# Designing an antibody Fv against glutaredoxin

A tryptophan, paired with a proline on a surface loop, is the landmark of this site on glutaredoxin, a small protein of the thioredoxin family. Nearby lie a cysteine-bearing loop and a helix rich in acidic side chains. The structures and outcomes here come from a structural model: they are plausible predictions that no measurement has confirmed.

Target: MKENISNLVKSNKTFLFMKGNKTKPMCGFSAQVVSALNAINVNFESFNILEDSEMRQQVKEYSNWPTYPQLYHNGKFIGGCDIVMEMQESGDLAETLK

Starting Fv: VH: EVQLQQSGPGLVKPSQTLSLTCAISGDSVKAPFASWNWIRQSPSRGLEWLGRTYYVGEWRNDYAVSVKSRITINPDTSKNQFSLQLNSVTPEDTAVYYCARILRTETDDDEKKYEAVWGQGTMVTVSS VL: QAVVTQPASVSGSPGQSITISCTGTSSDVISYRPMSWYQQHPGKAPKLIIYEDSNRPSGISYRFSGSKSGNTASLTISGLQAEDEANYYCSSRRARHSFGGGTKVTVL

Predicted structure:
């Protein structure tokens, strides 16, 4: 199972575990991250953890991060909503996700 | 209960490096949602955030533009502490220096819960 | 100068309400960013009293309330008490934290 998560985050340049999907985020934190990524025109793939309780638990263990959303880039965990919002405010988000 | 204990010299000569350490009890320097900050305060400038370090799968640093070329903040996981080094100090660097844990928790219930714990402060005078 | 500005001082009598303003130096400094407030008594480290514009950390009296309208954040202290005499700083989460110059509250 951890190998499956590793495959998702490594085979997609930018990957987001979230509540809901890119078109219909299901929580405010997930919606904010989607909005930030769209504002800088980043192509990303997502996984709706509300549809898979096993994945939801295992992704927390994989990152050692207890909540969603979780943003990954080049296989590395970038952060949750607060960190992504700070990067957007500082102007660092686009550079980080290159 | 999280507590921060600062240590380091209170007198530094101009052009030398200011070096301070903040020891952490009651939490891990690698804890999620936590950032480990240095803030200074002088009568003329008030409170001034200098920078932070935090762990998100890897260590990251953010530094204030005003000191970016001279500052380094390092975690030490084995001692559960973090440090400040400020190079090439001048009398304008005279201030009370604080370390602070800023906790910005995002819950699964779409709530944000913030906490801040500050060290006791260290008066640092830069003088010949 | 600072990204945000505060009045240098505000005073009130015991039992009154006072309000401290924190205004961005340009129109977009505060409007879309979470604001915090810190209280600092002489010789002590600052203490967080408001975060995310209006939330109180555990242990902070309900007499402290925060709000934000446009490019101005406000801290209101109701039922003013002698121990409220302190310096108060607003803080923006704008990249790398920006503090206001501080407001000294005097209880008359």
């Amino acid at each position: 199972m951890k190998e499956n998560i590793s495959n998702l985050v490594k085979s997609n340049k930018t990957f987001l575990f979230m509540k809901g999907n890119k078109t219909k985020p299901m929580c405010g934190f997930s919606a904010q991250v989607v909005s930030a990524l769209n504002a800088i025109n980043v192509n990303f793939e997502s996984f709706n953890i509300l549809e898979d309780s096993e994945m939801r638990q295992q992704v927390k263990e994989y990152s050692n991060w207890p909540t969603y959303p979780q943003l990954y880039h080049n296989g590395k965990f970038i952060g949750g909503c607060d960190i992504v919002m700070e990067m957007q405010e500082s102007g660092d988000l686009a550079e980080t996700l290159k | 209960e999280v507590q921060l204990q600062q240590s380091g010299p209170g007198l530094v000569k101009p052009s030398q490096t200011l070096s301070l350490t903040c020891a952490i009890s009651g939490d891990s320097v690698k804890a999620p949602f936590a950032s480990w900050n240095w803030i200074r305060q002088s009568p003329s400038r008030g409170l001034e955030w200098l920078g932070r370090t935090y762990y998100v799968g890897e260590w990251r640093n953010d530094y204030a533009v005003s000191v970016k070329s001279r500052i380094t903040i390092n975690p030490d996981t084995s001692k559960n502490q973090f440090s400040l080094q400020l190079n090439s100090v001048t009398p304008e660097d005279t201030a009370v220096y604080y370390c602070a844990r800023i906790l910005r928790t995002e819950t699964d219930d779409d709530e944000k819960k913030y906490e801040a714990v500050w060290g006791q402060g260290t008066m640092v005078t830069v003088s010949s | 100068q600072a990204v945000v500005t505060q009045p240098a001082s505000v005073s009130g009598s015991p039992g009154q309400s006072i309000t401290i303003s924190c205004t961005g130096t340009s129109s977009d400094v505060i409007s879309y960013r979470p604001m915090s407030w810190y209280q600092q008594h002489p010789g002590k480290a600052p203490k967080l009293i408001i975060y995310e514009d209006s939330n109180r950390p555990s242990g902070i009296s309900y007499r402290f309330s925060g709000s934000k309208s446009g490019n101005t954040a406000s801290l209101t202290i109701s039922g003013l008490q002698a121990e409220d005499e302190a310096n108060y700083y607003c803080s923006s989460r704008r990249a790398r934290h920006s503090f206001g110059g501080g407001t000294k509250v005097t209880v008359l």

Numbering is sequential along each chain. Antibody residues are marked VH or VL, and unmarked residues belong to the target. Each design adds one mutation to the working design, the best so far, and is compared with it.

## Lysine in place of VH Arg104

With lysine in place of VH Arg104, in CDR-H3, predicted binding is stronger, and this becomes the working design. Both side chains lie against Asp82 and form a salt bridge with Glu86 on the acidic helix. The differences are in CDR-L3: VL Arg93 gives up its salt bridges to Asp82 and Glu89, while VL Arg94 settles against Met85 and Glu86. The slimmer cation may let its neighbors fit better.

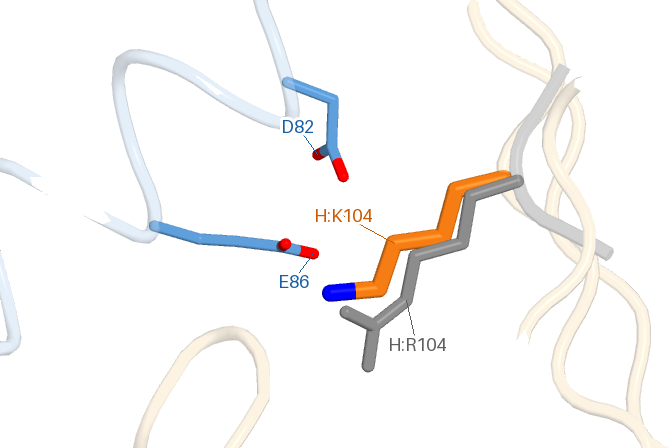
Lysine (orange) in place of VH Arg104 (gray), with the target's Asp82 and Glu86 (blue). Dashes in these pictures mark polar contacts in a single prediction; the discussion ignores those that don't recur across predictions.

## Asparagine in place of VL Arg33

Asparagine in place of VL Arg33, in CDR-L1, comes out far behind in the prediction and is dropped. Arginine rests against Glu89, which the shorter asparagine only grazes. VL Arg94 also loses its packing on the helix and its backbone hydrogen bond to Glu89, although VL Arg93 gains salt bridges. This position probably needs enough reach to meet the helix.

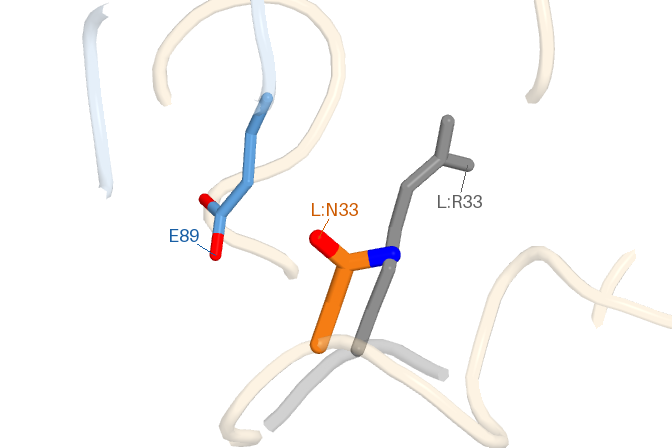
Asparagine in place of VL Arg33, near Glu89.

## Leucine in place of VH Pro32

Computed binding goes up with leucine in place of VH Pro32, and the mutation joins the working design. Old and new residues both pack from CDR-H1 onto Trp65 and Pro66, so the contacts do not explain the gain. Removing proline's backbone constraint may help the loop settle on this nonpolar patch.

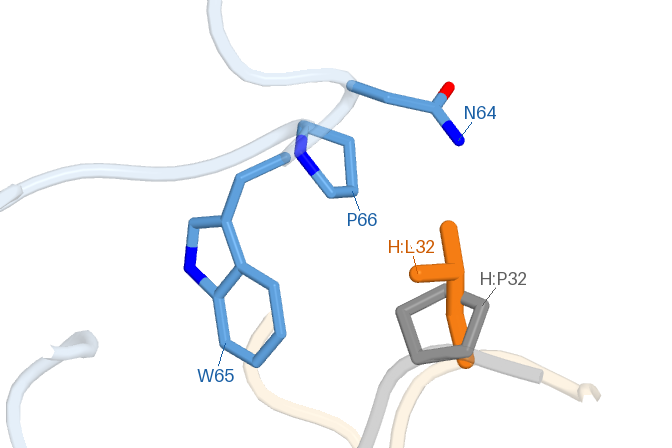
Leucine in place of VH Pro32, with Asn64, Trp65 and Pro66.

## Glycine in place of VL Arg93

Glycine in place of VL Arg93, in CDR-L3, comes out ahead in the prediction and is carried forward. By now the arginine only brushes Glu89, as does the glycine. VH Lys104 gains a salt bridge to Asp82, while those from VL Arg33 to Glu89 and from VL Arg96 to Asp92 disappear. Shedding an underused side chain may relieve crowding or free the loop's backbone.

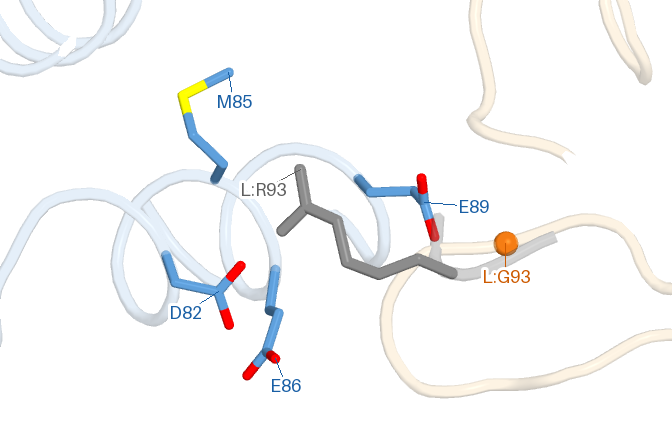
Glycine in place of VL Arg93, with Asp82, Met85, Glu86 and Glu89.

## Proline in place of VH Lys112

Predicted binding is weaker with proline in place of VH Lys112, so lysine stays. Its salt bridge from CDR-H3 to Asp82 vanishes, and proline makes no lasting contact. The effects spread: VH Lys104 loses its bridge to Glu86, VH Glu106 moves from Phe29 to Thr67, and VH Asp110 leaves Cys27. Both lost charge and a reshaped loop could contribute.

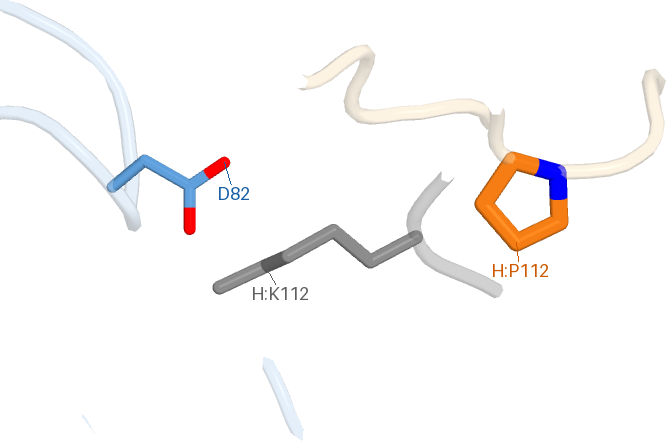
Proline in place of VH Lys112, near Asp82.

## Alanine in place of VL Gly93

Alanine in place of VL Gly93 sends computed binding down and is not kept. The faint contact with Glu89 goes, as do the bridge from VH Lys104 to Asp82 and the packing of VH Tyr54 on Ile83. Since glycine does better than both alanine and arginine, the position seems to favor minimal bulk or a backbone shape that glycine adopts easily.

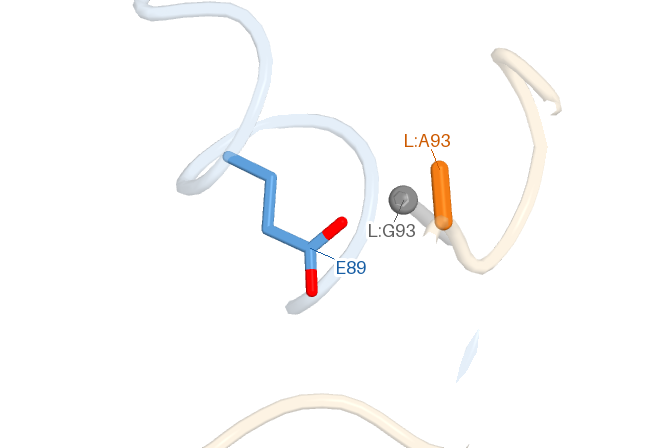
Alanine in place of VL Gly93, near Glu89.

## Phenylalanine in place of VH Tyr54

Phenylalanine in place of VH Tyr54, in CDR-H2, leaves predicted binding about the same, and tyrosine stays. Tyrosine packs against Ile83, whereas phenylalanine makes only glancing contact. Neither the hydroxyl nor that close fit appears essential.

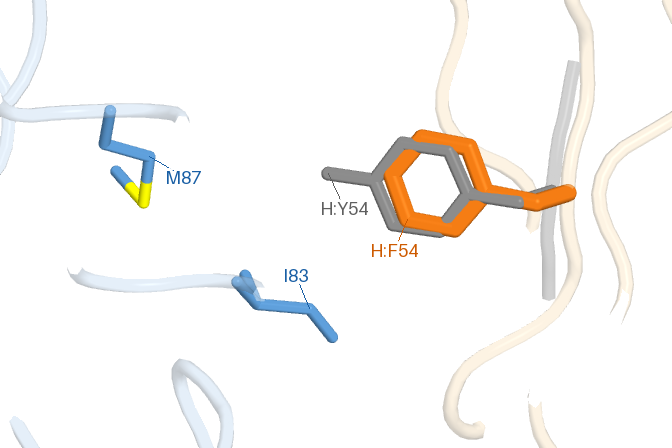
Phenylalanine in place of VH Tyr54, with Ile83 and Met87.

## Glutamine in place of VH Asp110

Computed binding holds level with glutamine in place of VH Asp110, and the working design is unchanged. Both residues pack from CDR-H3 against Cys27 and hydrogen-bond to the backbone of Gly28; glutamine also reaches Phe29. A neutral amide can bond to backbone too, so the charge looks unnecessary.

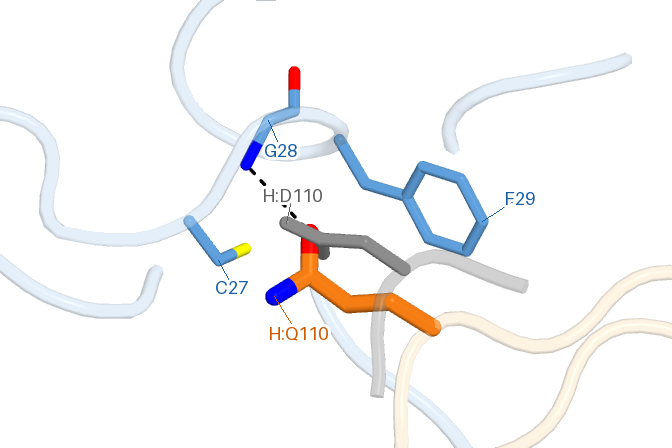
Glutamine in place of VH Asp110, with Cys27, Gly28 and Phe29.

## Threonine in place of VH Glu106

Threonine in place of VH Glu106, in CDR-H3, ties in the prediction and is not adopted. Glutamate packs on Phe29, Cys81 and Asp82 and hydrogen-bonds to the Asp82 backbone, but also puts two negative charges close together. Threonine keeps only the Phe29 contact. VH Asp110 gains contact with Phe29, and VH Lys104 loses its bridge to Asp82. Reduced repulsion may offset the lost contacts.

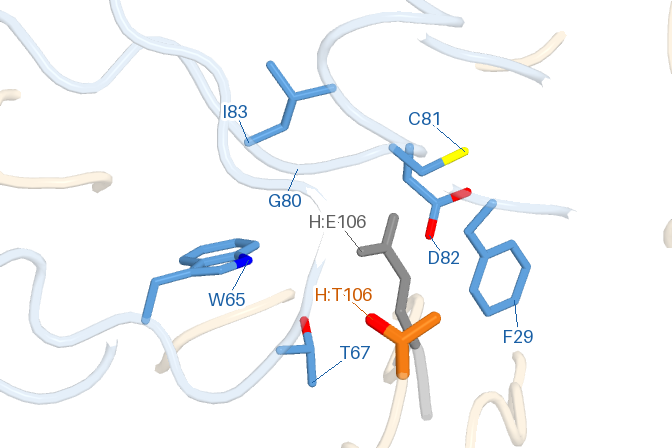
Threonine in place of VH Glu106, with Phe29, Trp65, Thr67 and the stretch from Gly80 to Ile83.

## Tyrosine in place of VH Lys104

With tyrosine in place of VH Lys104, the design comes out behind in the prediction, and lysine is retained. The ring still lies against Asp82 but cannot form lysine's salt bridges with Asp82 and Glu86. A new bridge from VL Arg94 to Asp82 apparently does not compensate. Taken with the arginine result, this suggests that a slender cation suits the spot best.

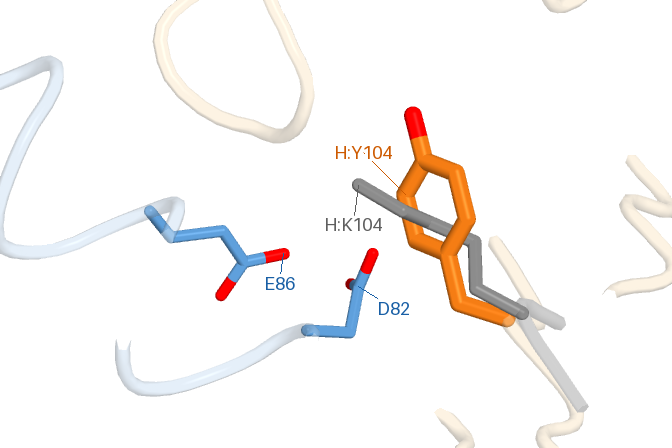
Tyrosine in place of VH Lys104, with Asp82 and Glu86.

## Glutamate in place of VH Asp108

Glutamate in place of VH Asp108 makes little difference to computed binding, so aspartate remains. This CDR-H3 residue faces a basic patch, where either acid forms salt bridges with Lys19 and Arg56 and a backbone hydrogen bond to Lys19. The longer glutamate also reaches Lys60, but an extra surface ion pair may repay little more than the cost of displacing water.

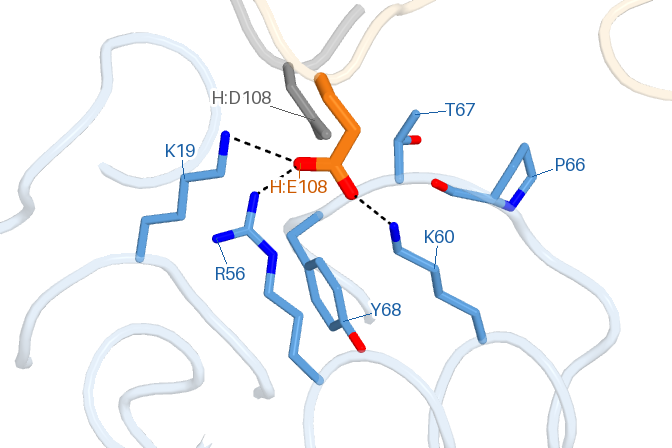
Glutamate in place of VH Asp108, with Lys19, Arg56, Lys60, Pro66, Thr67 and Tyr68.

## Tyrosine in place of VL Arg33

Predicted binding is essentially unchanged with tyrosine in place of VL Arg33, and arginine stays. Tyrosine preserves the packing on Glu89, though VH Val56 loses touch with Trp65. Set beside the earlier asparagine result, this suggests that size matters more here than positive charge.

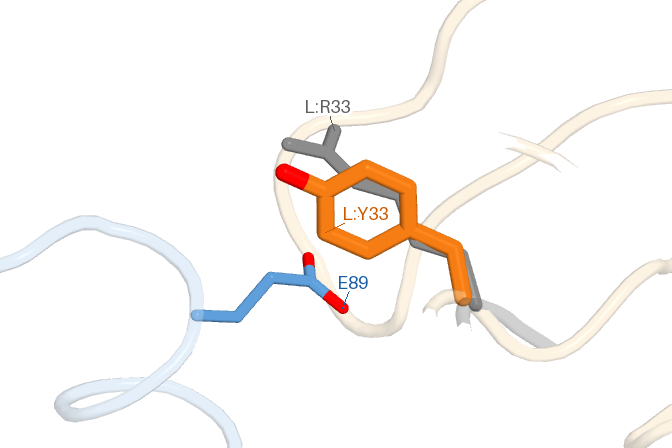
Tyrosine in place of VL Arg33, beside Glu89.

## Lysine in place of VL Arg96

Lysine in place of VL Arg96, in CDR-L3, comes out even in the prediction and is set aside. Arginine only skims Ser90 and Asp92, while lysine packs against Ser90. Either flexible cation seems acceptable at this edge of the site.

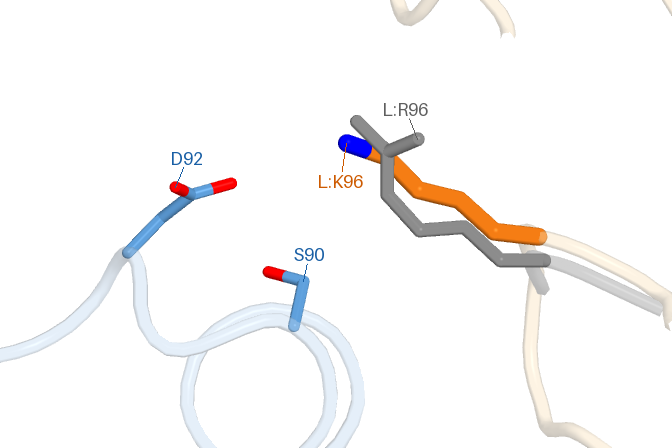
Lysine in place of VL Arg96, with Ser90 and Asp92.

## Glycine in place of VH Asp110

Computed binding scarcely moves with glycine in place of VH Asp110, and aspartate is kept. The Cys27 packing and Gly28 hydrogen bond give way to a light touch on Phe29. With aspartate, glutamine and glycine all comparable, this side chain probably contributes little.

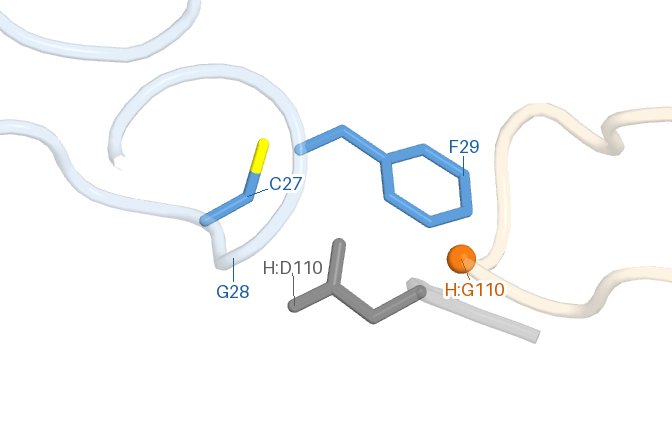
Glycine in place of VH Asp110, with Cys27, Gly28 and Phe29.

## Threonine in place of VH Leu32

Threonine in place of VH Leu32 gives similar predicted binding, so leucine stays. Both pack on Trp65 and Pro66. That a smaller, more polar residue does as well supports the idea that the earlier gain comes from removing proline rather than adding hydrophobic bulk.

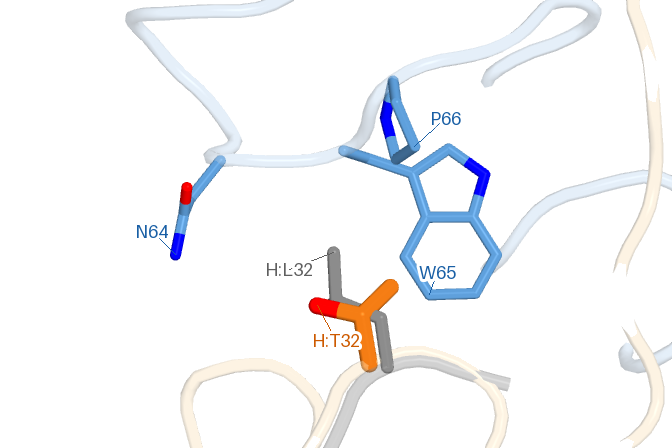
Threonine in place of VH Leu32, with Asn64, Trp65 and Pro66.

## Proline in place of VL Arg96

Computed binding goes down sharply with proline in place of VL Arg96, and the mutation is discarded. Arginine's slight contacts with Ser90 and Asp92 disappear, but they seem too minor to explain the drop. VL Ala95 also lifts off Glu86 and VH Tyr54 off Ile83, while VL Arg94 gains a bridge to Asp82. Proline likely distorts CDR-L3, which lysine would not.

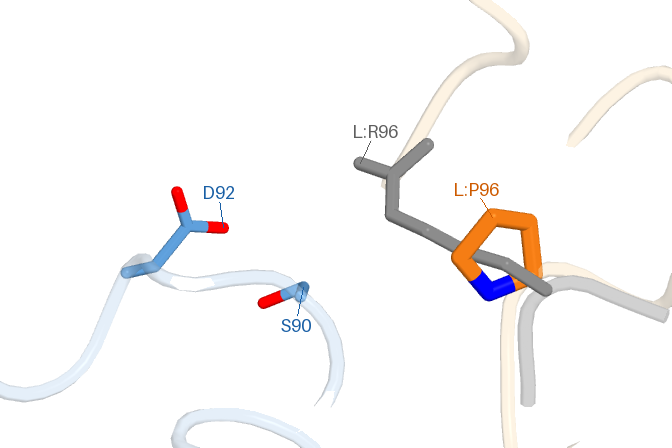
Proline in place of VL Arg96, near Ser90 and Asp92.

## Methionine in place of VH Phe33

With methionine in place of VH Phe33, in CDR-H1, predicted binding holds steady, and phenylalanine remains. Both cover Trp65 and Pro66, although VH Val56 loses its own contact with Trp65. The patch appears to accept a nonpolar chain as readily as an aromatic ring.

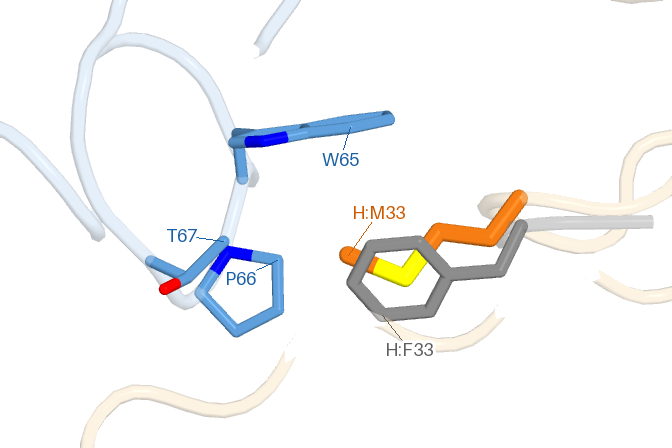
Methionine in place of VH Phe33, with Trp65, Pro66 and Thr67.

## Glycine in place of VH Glu58

Glycine in place of VH Glu58, in CDR-H2, comes out roughly level in the prediction and is not carried forward. Glutamate's packing and salt bridge with Lys76 are lost, and VH Val56 takes over from VH Tyr54 against Ile83. The ion pair seems dispensable.

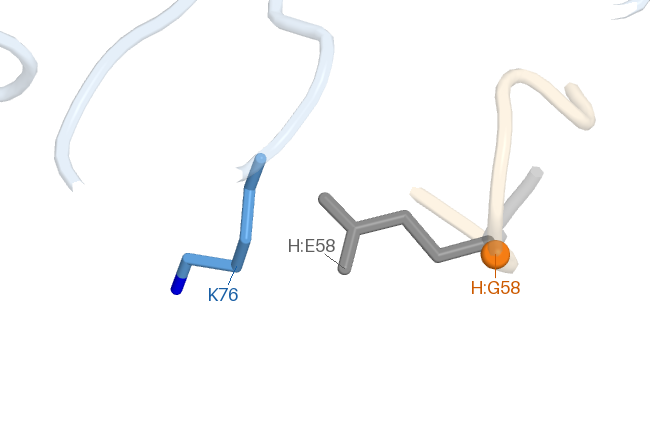
Glycine in place of VH Glu58, near Lys76.

## The resulting Fv

The best design has lysine in place of VH Arg104, leucine in place of VH Pro32 and glycine in place of VL Arg93. Its predicted binding is far stronger than that of the starting Fv, and its interface is modelled with confidence.

Final Fv: VH: EVQLQQSGPGLVKPSQTLSLTCAISGDSVKALFASWNWIRQSPSRGLEWLGRTYYVGEWRNDYAVSVKSRITINPDTSKNQFSLQLNSVTPEDTAVYYCARILKTETDDDEKKYEAVWGQGTMVTVSS VL: QAVVTQPASVSGSPGQSITISCTGTSSDVISYRPMSWYQQHPGKAPKLIIYEDSNRPSGISYRFSGSKSGNTASLTISGLQAEDEANYYCSSGRARHSFGGGTKVTVL

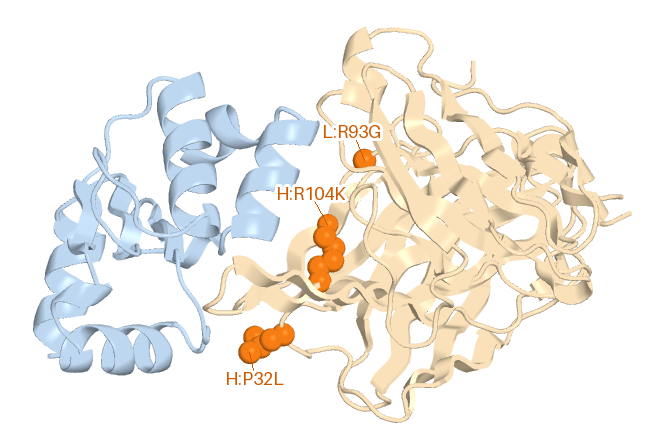
The final complex, with glutaredoxin in pale blue, the Fv in pale orange and the mutated side chains as orange spheres.

## What this target favors

The predictions favor positive charge against the acidic helix: lysine at VH 104 for Asp82 and Glu86, and at VH 112 for Asp82. VH Arg52 and VL Arg94 add salt bridges to Glu86 and Glu89, though neither is tested by mutation. Beside them, the preference is for glycine at VL 93 and a large side chain, arginine or tyrosine, at VL 33.

Trp65 and Pro66 are well served by leucine or threonine at VH 32 and phenylalanine or methionine at VH 33. Either acid at VH 108 suits Lys19 and Arg56. VH 54, 58, 106 and 110 tolerate the substitutions tried, and extra contacts around the rim bring no clear predicted gain.

The predictions argue against proline at VH 32, VH 112 and especially VL 96, a short side chain such as asparagine at VL 33, an uncharged ring at VH 104, and even a methyl group at VL 93.